Antibody mutations against a Eubacteriales response regulator

The binder, an antibody Fv, covers a largely hydrophobic surface of helices and adjoining loops on a response regulator from Eubacteriales. Nobody has made or assayed these binders; their structures and binding outcomes are all computed predictions.

Target sequence: MNILVIDNDPAELERLTACLQEKGADVKVTAFTDPLLAVKYGYNNPVDVVYAKTDMRGLGGEDVARLLRNIHPDIRIELQDT

Starting antibody: VH: QVQLVQSGAEVKKPGASVKVSCKASGYTFTSYYMHWVRQAPGQGLEYMGWIDPKDGDSNYAQKFQGRVTMTRDTSISTVYMEVRRLRSDDTAVYYCATDYEFGGVWGQGTLVTVSS VL: DIVMTQSPSSLSASVGDRVTITCRASQNISIFLHWYQHEPGKAPKLLIYAAKLLKGGVTSRFSGSGSGTDFTLTISTLQPEDFATYYCLQSLRDLWTFGGGTKVDIK

This is the structural model for those sequences.
């Protein structure tokens, strides 16, 4: 399972990454603080689930979700508030 | 403050080589590609290639394959770009640019003049 | 390779004019289109990234539109400092491609 995690805050990103890696066998987590680079990654790599902060500098989580669904139609999107 | 500082201007003869340095500061050097771009007098911006500072992997635009080599030294957060077998049409200002901040951080440019 | 076709190659304008510059990609590049301002002797300056997003510290006189293959940079009210050459850049591929540039000269 390929999981993409996106949050401008490096500390929150690290915490969520660690949490997700503990919950699944065969889970690969790829993390970005920069949502534009994350979408580019998704353009070139398999992604099954995205955890993205709703409010982010540049592209917000809903923009990320829209762009990634164009590339991965069956992607699961988990928007994170705070 | 995020900054890319390049080495100084160079004057070369045809057939020589030039190596331009680009020192990064203010961001995580190994997390972002470094790109090289040049501009010859009276011409537009011309893309040369990229290096991944994490592992030194690189790729070059077709025009530069076989003549350009990019390397890095992570201990001093510096990339190097070398052009071999220089020709007069390699006279240009050479820029480094990082993927950090969406390609918004560029070096000041390095003038390389190739003349007989 | 993704070819970026920029037009016009040059234009003359007066202070206060509205200026529109276009860029067309040879294939769909989604939002991975960026606009730079370049003056001789200076580094290129990022104005707009991801087609529409204004870089921090850049005047709101600059705006971008488009997605996919057709993109536009607009300067709403041209100022003396805006006389420069403008470039579009695709970054969908790691090997970047620039447009040919648009020189904006004083009329």
């Amino acid at each position: 399972m390929n999981i993409l995690v996106i949050d401008n805050d490096p500390a929150e990103l690290e915490r969520l990454t660690a949490c997700l890696q503990e919950k699944g066998a065969d889970v690969k987590v790829t993390a970005f603080t920069d949502p534009l680079l994350a979408v580019k990654y998704g353009y070139n790599n398999p992604v099954d689930v995205v955890y993205a902060k709703t409010d982010m500098r540049g592209l917000g989580g809903e923009d990320v979700a829209r762009l990634l669904r164009n590339i991965h139609p069956d992607i699961r999107i988990e928007l994170q508030d705070t | 403050q995020v900054q890319l500082v390049q080495s100084g201007a160079e004057v070369k003869k045809p057939g020589a080589s030039v190596k331009v340095s680009c020192k990064a500061s203010g961001y995580t050097f190994t997390s972002y590609y470094m790109h090289w771009v040049r501009q010859a007098p009276g011409q537009g911006l011309e893309y040369m290639g990229w290096i991944d500072p994490k592992d030194g992997d690189s790729n070059y635009a077709q025009k530069f394959q076989g003549r350009v080599t990019m390397t890095r030294d992570t201990s001093i957060s510096t990339v190097y770009m070398e052009v071999r077998r220089l020709r007069s049409d390699d006279t240009a200002v050479y820029y480094c640019a990082t993927d950090y901040e969406f390609g918004g951080v560029w070096g000041q440019g390095t003038l390389v003049t190739v003349s007989s | 390779d993704i070819v970026m076709t920029q037009s016009p190659s040059s234009l003359s304008a007066s202070v206060g004019d509205r200026v529109t510059i276009t860029c067309r990609a040879s294939q769909n590049i989604s939002i991975f289109l960026h606009w730079y301002q370049h003056e001789p002797g200076k580094a290129p300056k990022l104005l707009i990234y991801a087609a529409k997003l204004l870089k921090g510290g850049v005047t709101s006189r600059f705006s971008g539109s488009g997605s996919g293959t057709d993109f536009t940079l607009t300067i709403s009210t041209l100022q003396p400092e805006d006389f420069a050459t403008y470039y579009c850049l695709q970054s969908l591929r790691d090997l970047w491609t620039f447009g040919g540039g648009t020189k904006v000269d004083i009329k």

H: and L: mark the antibody's heavy and light chains, and residues without a prefix belong to the target. Numbering runs sequentially along each chain rather than following an antibody scheme. Each variant is built on and compared with the incumbent, the best design so far.

At the outset, the light chain covers Leu36, Val39, Lys40, Tyr43, Gly58, Leu59 and Leu67, with a salt bridge from L:Asp94 to Lys40. The heavy chain reaches Asp34, Leu36 and Leu37.

1. What does L:L92W do in CDR-L3? Result: The variant is far inferior by the score and is dropped. L:Leu92 rests against Tyr43, whereas with tryptophan the antibody cannot be placed reliably on the target. The large indole ring may not fit where the leucine does.

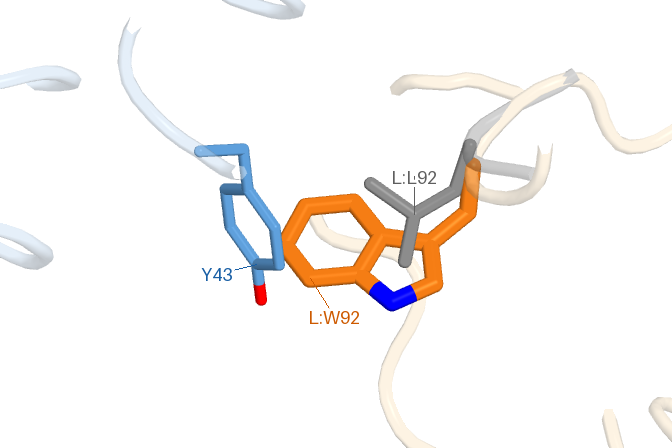
L:L92W near target Tyr43, overlaid on the earlier pose, with the old side chain gray, the new one orange and target residues blue. These views use one predicted model apiece and draw its polar contacts as dashes; the discussion ignores those that don't recur across predictions.

2. How does L:K52N, in CDR-L2, fare? Result: The score is essentially unchanged, and the incumbent stays. Neither lysine nor asparagine makes a lasting contact with the target, which probably explains why removing the charge matters so little.

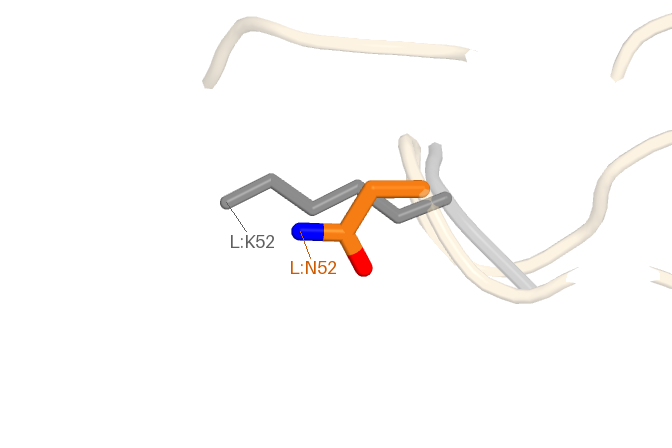
L:K52N, with no target residue close enough to draw.

3. What follows from H:F102Y + L:L95P, in the two CDR3 loops? Result: Superior by the score, the pair becomes the incumbent. H:Tyr102 keeps the phenylalanine's contacts with Asp34 and Leu36, while L:95 stays off the target before and after. L:Arg93 gains a hydrogen bond to the Tyr43 backbone. Proline restricts backbone motion and may steady CDR-L3, but neither mutation can be credited alone.

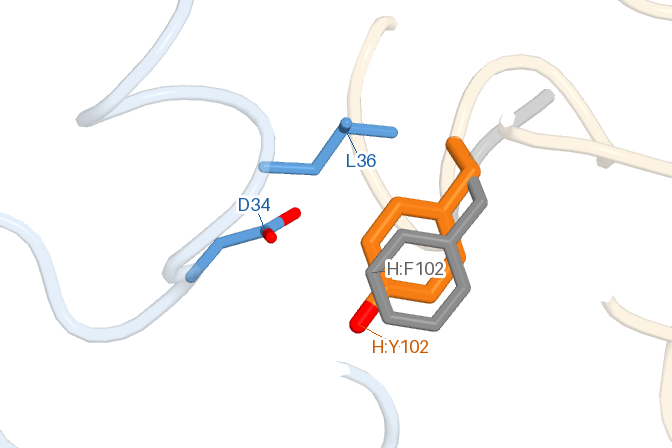
H:F102Y with target Asp34 and Leu36.

4. What happens with H:Y100A + L:W96L, again in the CDR3 loops? Result: This variant is superior by the score, and both mutations carry forward. H:100 has no persistent target contact in either form, and L:96 only grazes Lys40 in both. L:Phe32 gains contact with Tyr43, while H:Tyr102 and L:Ile31 lose Leu36. Removing two bulky rings may let the loops settle differently, though this mixed exchange does not clearly explain the gain.

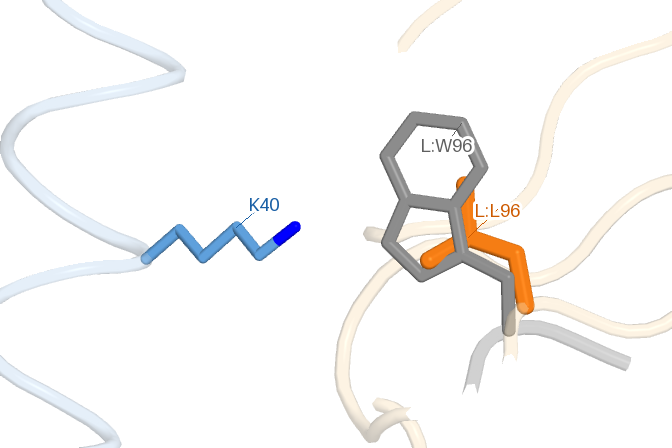
L:W96L with target Lys40.

5. How does L:L92F compare in CDR-L3? Result: By the score it is far inferior, so leucine stays. In the incumbent, L:Leu92 touches Tyr43 and hydrogen-bonds through its backbone to Asn44. Phenylalanine keeps the first contact but loses the bond, and L:Ser30 and L:Phe32 both lose Tyr43. As with tryptophan, a ring here seems to disturb the fit.

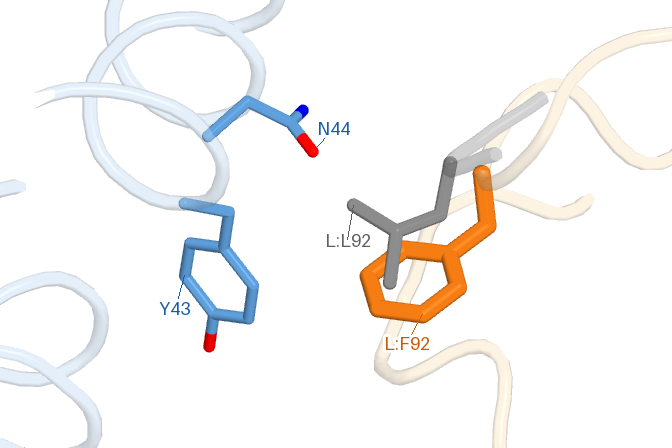
L:L92F with target Tyr43 and Asn44.

6. What is the effect of H:Y33D in CDR-H1? Result: The score rates it superior, making it the incumbent. Neither side chain engages the target consistently. Elsewhere, L:Ile31 recovers Leu36 and L:Phe32 gives up Tyr43. The benefit is presumably indirect, perhaps through loop position or overall charge.

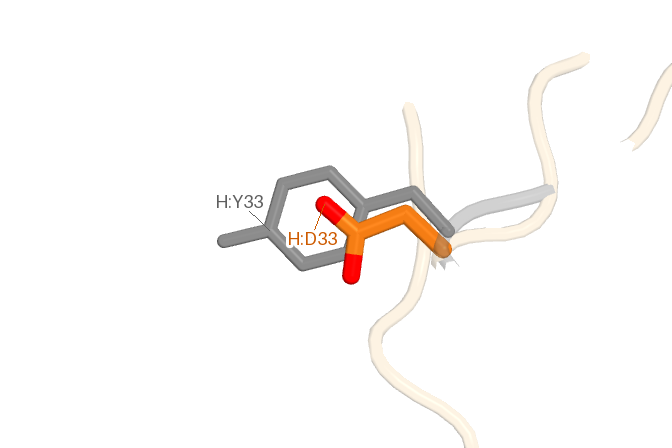
H:Y33D, with no target residue near enough to show.

7. What comes of L:I31L + L:Y49T, in CDR-L1 and the framework? Result: The pair is far inferior by the score and is set aside. L:Ile31 spans Leu36, Leu59 and Leu67, but leucine reaches only Leu67. L:Tyr49 brushes Leu36 and Gly58, and threonine only Leu36. L:Leu53 also loses Leu59, although L:Phe32 regains Tyr43. Thinner coverage of the target's leucines is a likely cost, to which either mutation could contribute.

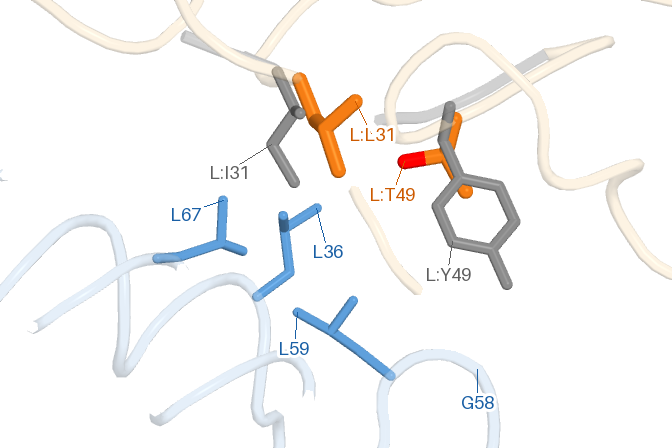
L:I31L + L:Y49T with target Leu36, Gly58, Leu59 and Leu67.

8. Where does H:Y32L, in CDR-H1, leave the design? Result: It is about level by the score, and tyrosine is retained. H:Tyr32 hydrogen-bonds to Thr33 and lies against Leu37. Leucine loses the bond and only skims Leu37, which suggests that these contacts contribute little to predicted binding.

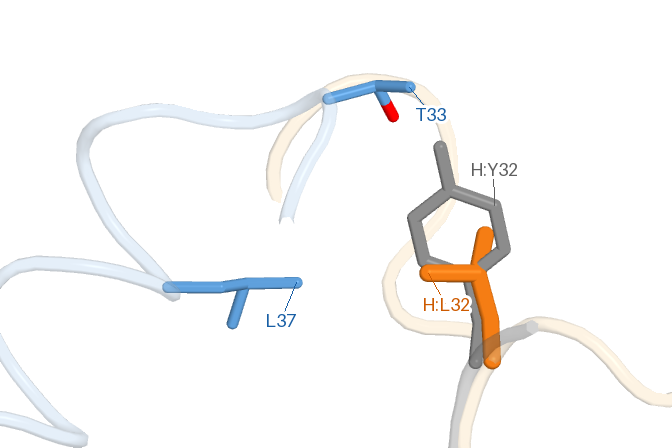
H:Y32L with target Thr33 and Leu37.

9. What does H:D99N change in CDR-H3? Result: The variant is inferior by the score, so aspartate remains. Both residues touch Leu37, but L:Ile31 loses Leu36. That loss also occurs in a superior variant, the fourth, so it is an incomplete explanation. Since the two side chains have similar shapes, the negative charge may matter.

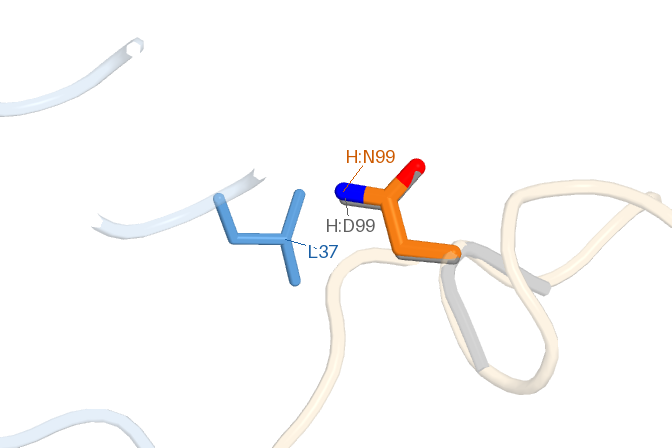
H:D99N with target Leu37.

10. How does CDR-L1 respond to L:S30R + L:I31L? Result: Far inferior by the score, the variant is discarded. L:Ser30 sits against Tyr43, whereas arginine forms a salt bridge with Asp63 and comes close to the like-charged Arg66. L:31 keeps only Leu59 of its three leucines. The antibody shifts, L:Ala50 loses Leu36, and L:Leu53 loses Gly58 and Leu59. The new salt bridge apparently cannot repay so much lost packing.

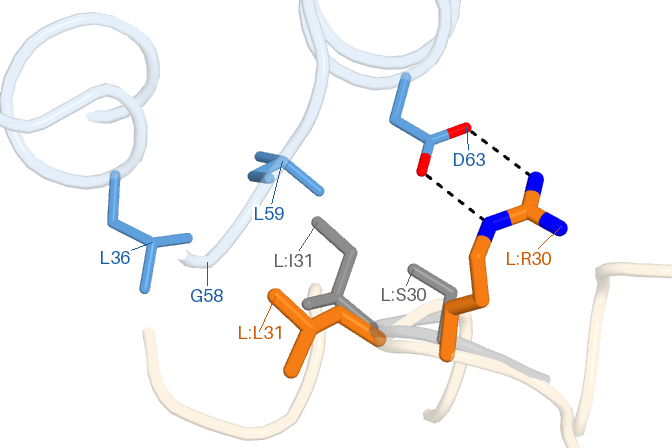
L:S30R + L:I31L with target Leu36, Gly58, Leu59 and Asp63, the old binder overlaid on the new pose.

11. What do H:Y102I + L:L92Y do in the CDR3 loops? Result: The score marks them far inferior, and neither is kept. The incumbent has H:Tyr102 against Asp34 and L:Leu92 engaging Tyr43 and Asn44, but the variant yields no dependable binding arrangement. Earlier results make the ring at L:92 a suspect, leaving the isoleucine's own effect unknown.

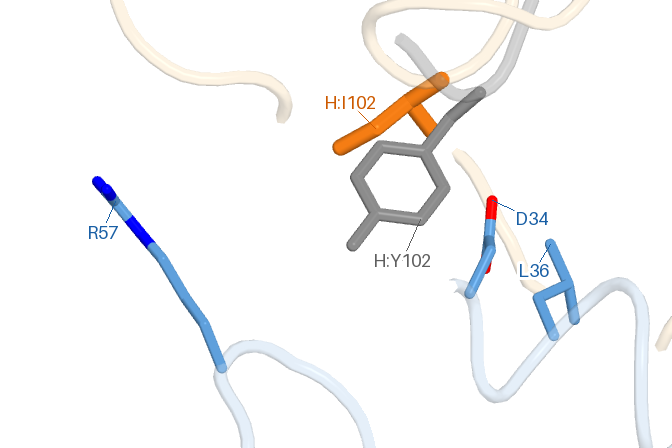
H:Y102I near target Asp34, Leu36 and Arg57, overlaid on the earlier pose.

12. How does H:Y102N, in CDR-H3, perform? Result: It is superior by the score and takes over as incumbent. Tyrosine leans on Asp34, whereas asparagine hydrogen-bonds to it. A small amide that can donate a hydrogen bond plausibly suits an acidic residue better than a bulky ring does.

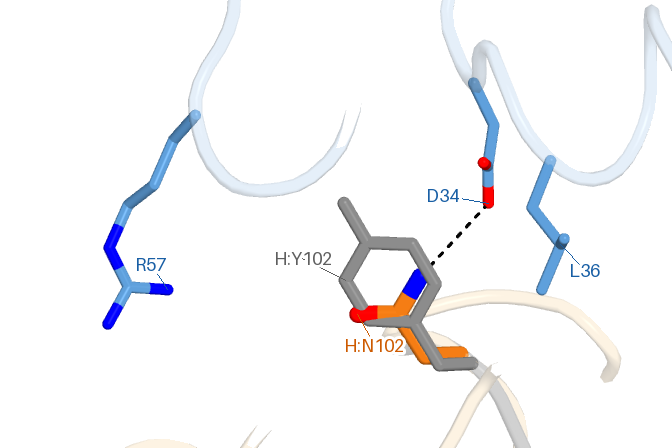
H:Y102N with target Asp34, Leu36 and Arg57.

13. What is the outcome of L:S91K in CDR-L3? Result: Lysine is inferior by the score, and serine stays. The hydrogen bond from the L:91 backbone to Lys40 survives, so the contacts do not account for the decline. Added bulk or positive charge could be responsible.

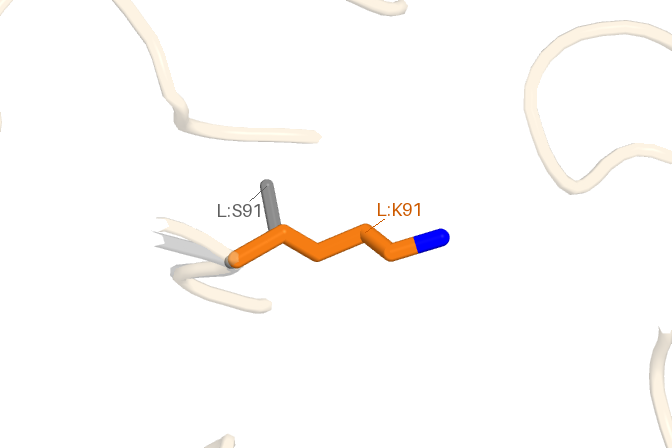
L:S91K, with no target residue within drawing range.

14. What about L:S30L + L:S91T, in CDR-L1 and CDR-L3? Result: By the score this pair is far inferior, leaving the incumbent in place. L:30 still touches Tyr43 and the L:91 backbone still bonds to Lys40, but L:Arg93 loses its hydrogen bond to the Tyr43 backbone. One or both larger side chains may nudge CDR-L3 out of position.

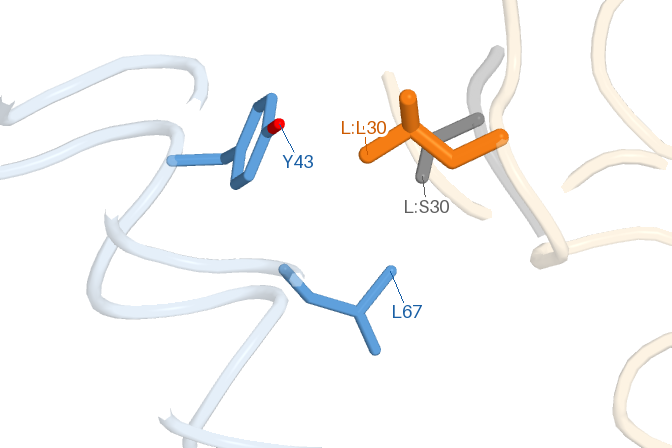
L:S30L with target Tyr43 and Leu67.

15. What does L:F32Y bring to CDR-L1? Result: The variant is far inferior by the score and is not adopted. Tyrosine keeps the phenylalanine's contacts with Leu36, Val39 and Lys40, adds Tyr43, and hydrogen-bonds to the backbone at Leu36 and Lys40. L:Ser30 also gains a hydrogen bond to Tyr43, and L:Tyr49 settles against Leu36. However, L:Ile31 loses Leu36, Leu59 and Leu67. Accommodating the hydroxyl seems to pull this neighbor off the leucines, outweighing the added bonds.

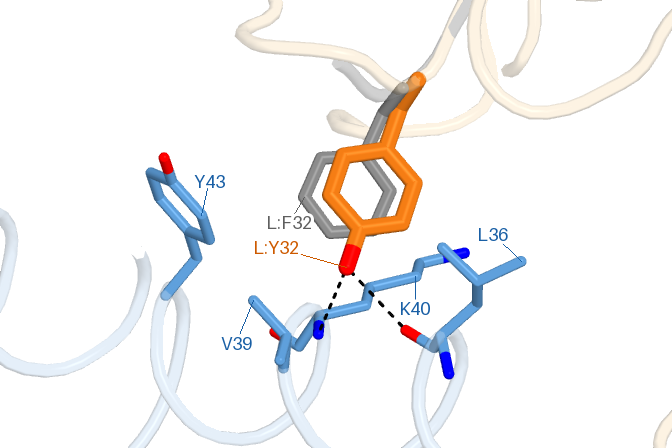
L:F32Y with target Leu36, Val39, Lys40 and Tyr43.

16. How do L:F32L + L:L53F fare in CDR-L1 and CDR-L2? Result: They are far inferior by the score and go no further. In the incumbent, L:Phe32 covers Leu36, Val39 and Lys40, and L:Leu53 meets Gly58. The variant has no reliably predicted placement. Leucine may underfill the first site, or phenylalanine may crowd the second.

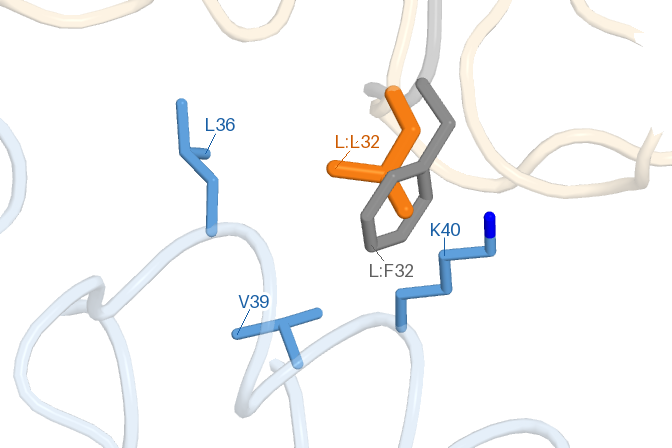
L:F32L near target Leu36, Val39 and Lys40.

17. What happens under L:F32D + L:L92Y, in CDR-L1 and CDR-L3? Result: The score puts the variant far inferior to the incumbent, which stands. The antibody binds differently in the model. L:Asp32 abandons Leu36, Val39 and Lys40 for Arg66 and Leu67, forming a salt bridge with Arg66. L:Tyr92 also meets Arg66, in place of Tyr43 and Asn44. A charge is probably ill suited to the original hydrophobic site, though the ring at L:92 may share responsibility.

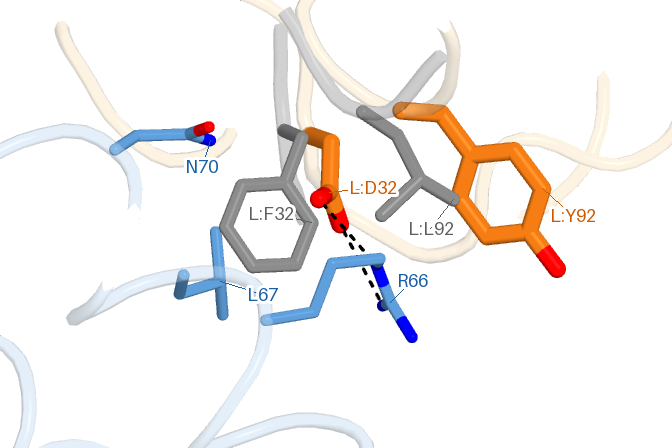
L:F32D + L:L92Y with target Arg66, Leu67 and Asn70, the old binder overlaid on the new pose.

18. What is the effect of L:S30R + L:A50G in CDR-L1 and CDR-L2? Result: This pair is far inferior by the score and is rejected. Arginine keeps the serine's contact with Tyr43, but glycine, lacking alanine's methyl group, hardly reaches Leu36. L:Ile31 loses Leu59, and two hydrogen bonds disappear, from L:Leu92 to Asn44 and from L:Arg93 to the Tyr43 backbone. Extra bulk at L:30, lost packing at L:50, or both may loosen the interface.

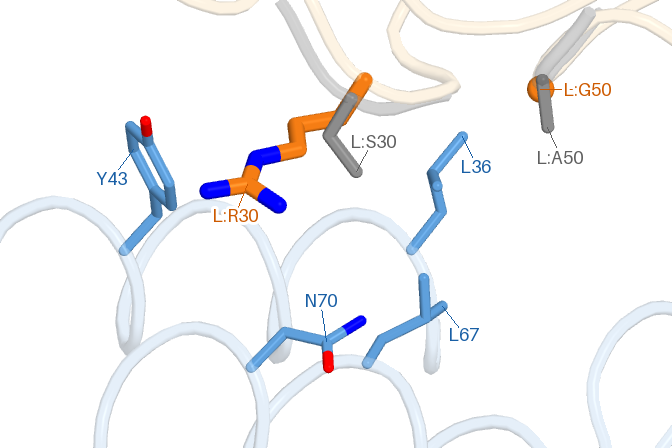
L:S30R + L:A50G with target Leu36, Tyr43, Leu67 and Asn70.

The best design overall is variant 12, which differs from the start by H:Y33D + H:Y100A + H:F102N + L:L95P + L:W96L. It is far superior to the starting antibody by the score, and its interface is predicted with confidence.

Final antibody: VH: QVQLVQSGAEVKKPGASVKVSCKASGYTFTSYDMHWVRQAPGQGLEYMGWIDPKDGDSNYAQKFQGRVTMTRDTSISTVYMEVRRLRSDDTAVYYCATDAENGGVWGQGTLVTVSS VL: DIVMTQSPSSLSASVGDRVTITCRASQNISIFLHWYQHEPGKAPKLLIYAAKLLKGGVTSRFSGSGSGTDFTLTISTLQPEDFATYYCLQSLRDPLTFGGGTKVDIK

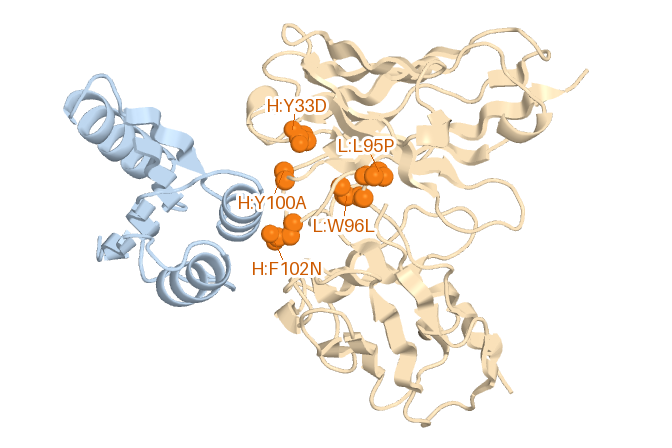
The whole final complex, with the target pale blue, the binder pale orange and side chains that differ from the start as orange spheres.

For this target, the predictions favor close hydrophobic packing by the light chain. L:Ile31 spans Leu36, Leu59 and Leu67, while L:Phe32 covers Leu36, Val39 and Lys40, supported by L:Ala50 at Leu36 and L:Leu53 at Gly58. Around Tyr43 they favor a small L:Ser30 and an aliphatic L:Leu92. They also favor a CDR-L3 that preserves the backbone hydrogen bonds from L:Ser91 to Lys40 and L:Leu92 to Asn44, along with the bonds from L:Arg93 to Asn44 and the Tyr43 backbone.

On the heavy chain, the favored residues are a small hydrogen-bond donor, H:Asn102, facing Asp34, and an acidic H:Asp99 beside Leu37. H:32 accepts tyrosine or leucine. Residues with little or no target contact also matter: the predictions favor H:Asp33, H:Ala100 together with L:Leu96, and L:Pro95, though the last is tested only alongside another mutation.

The predictions argue against rings at L:92, a hydroxyl on the L:32 ring and lysine at L:91. Larger residues at L:30 and leucine at L:31 also look unfavorable, although they appear only in combinations. Above all, they disfavor new hydrogen bonds or salt bridges that come at the expense of packing against the target's leucines.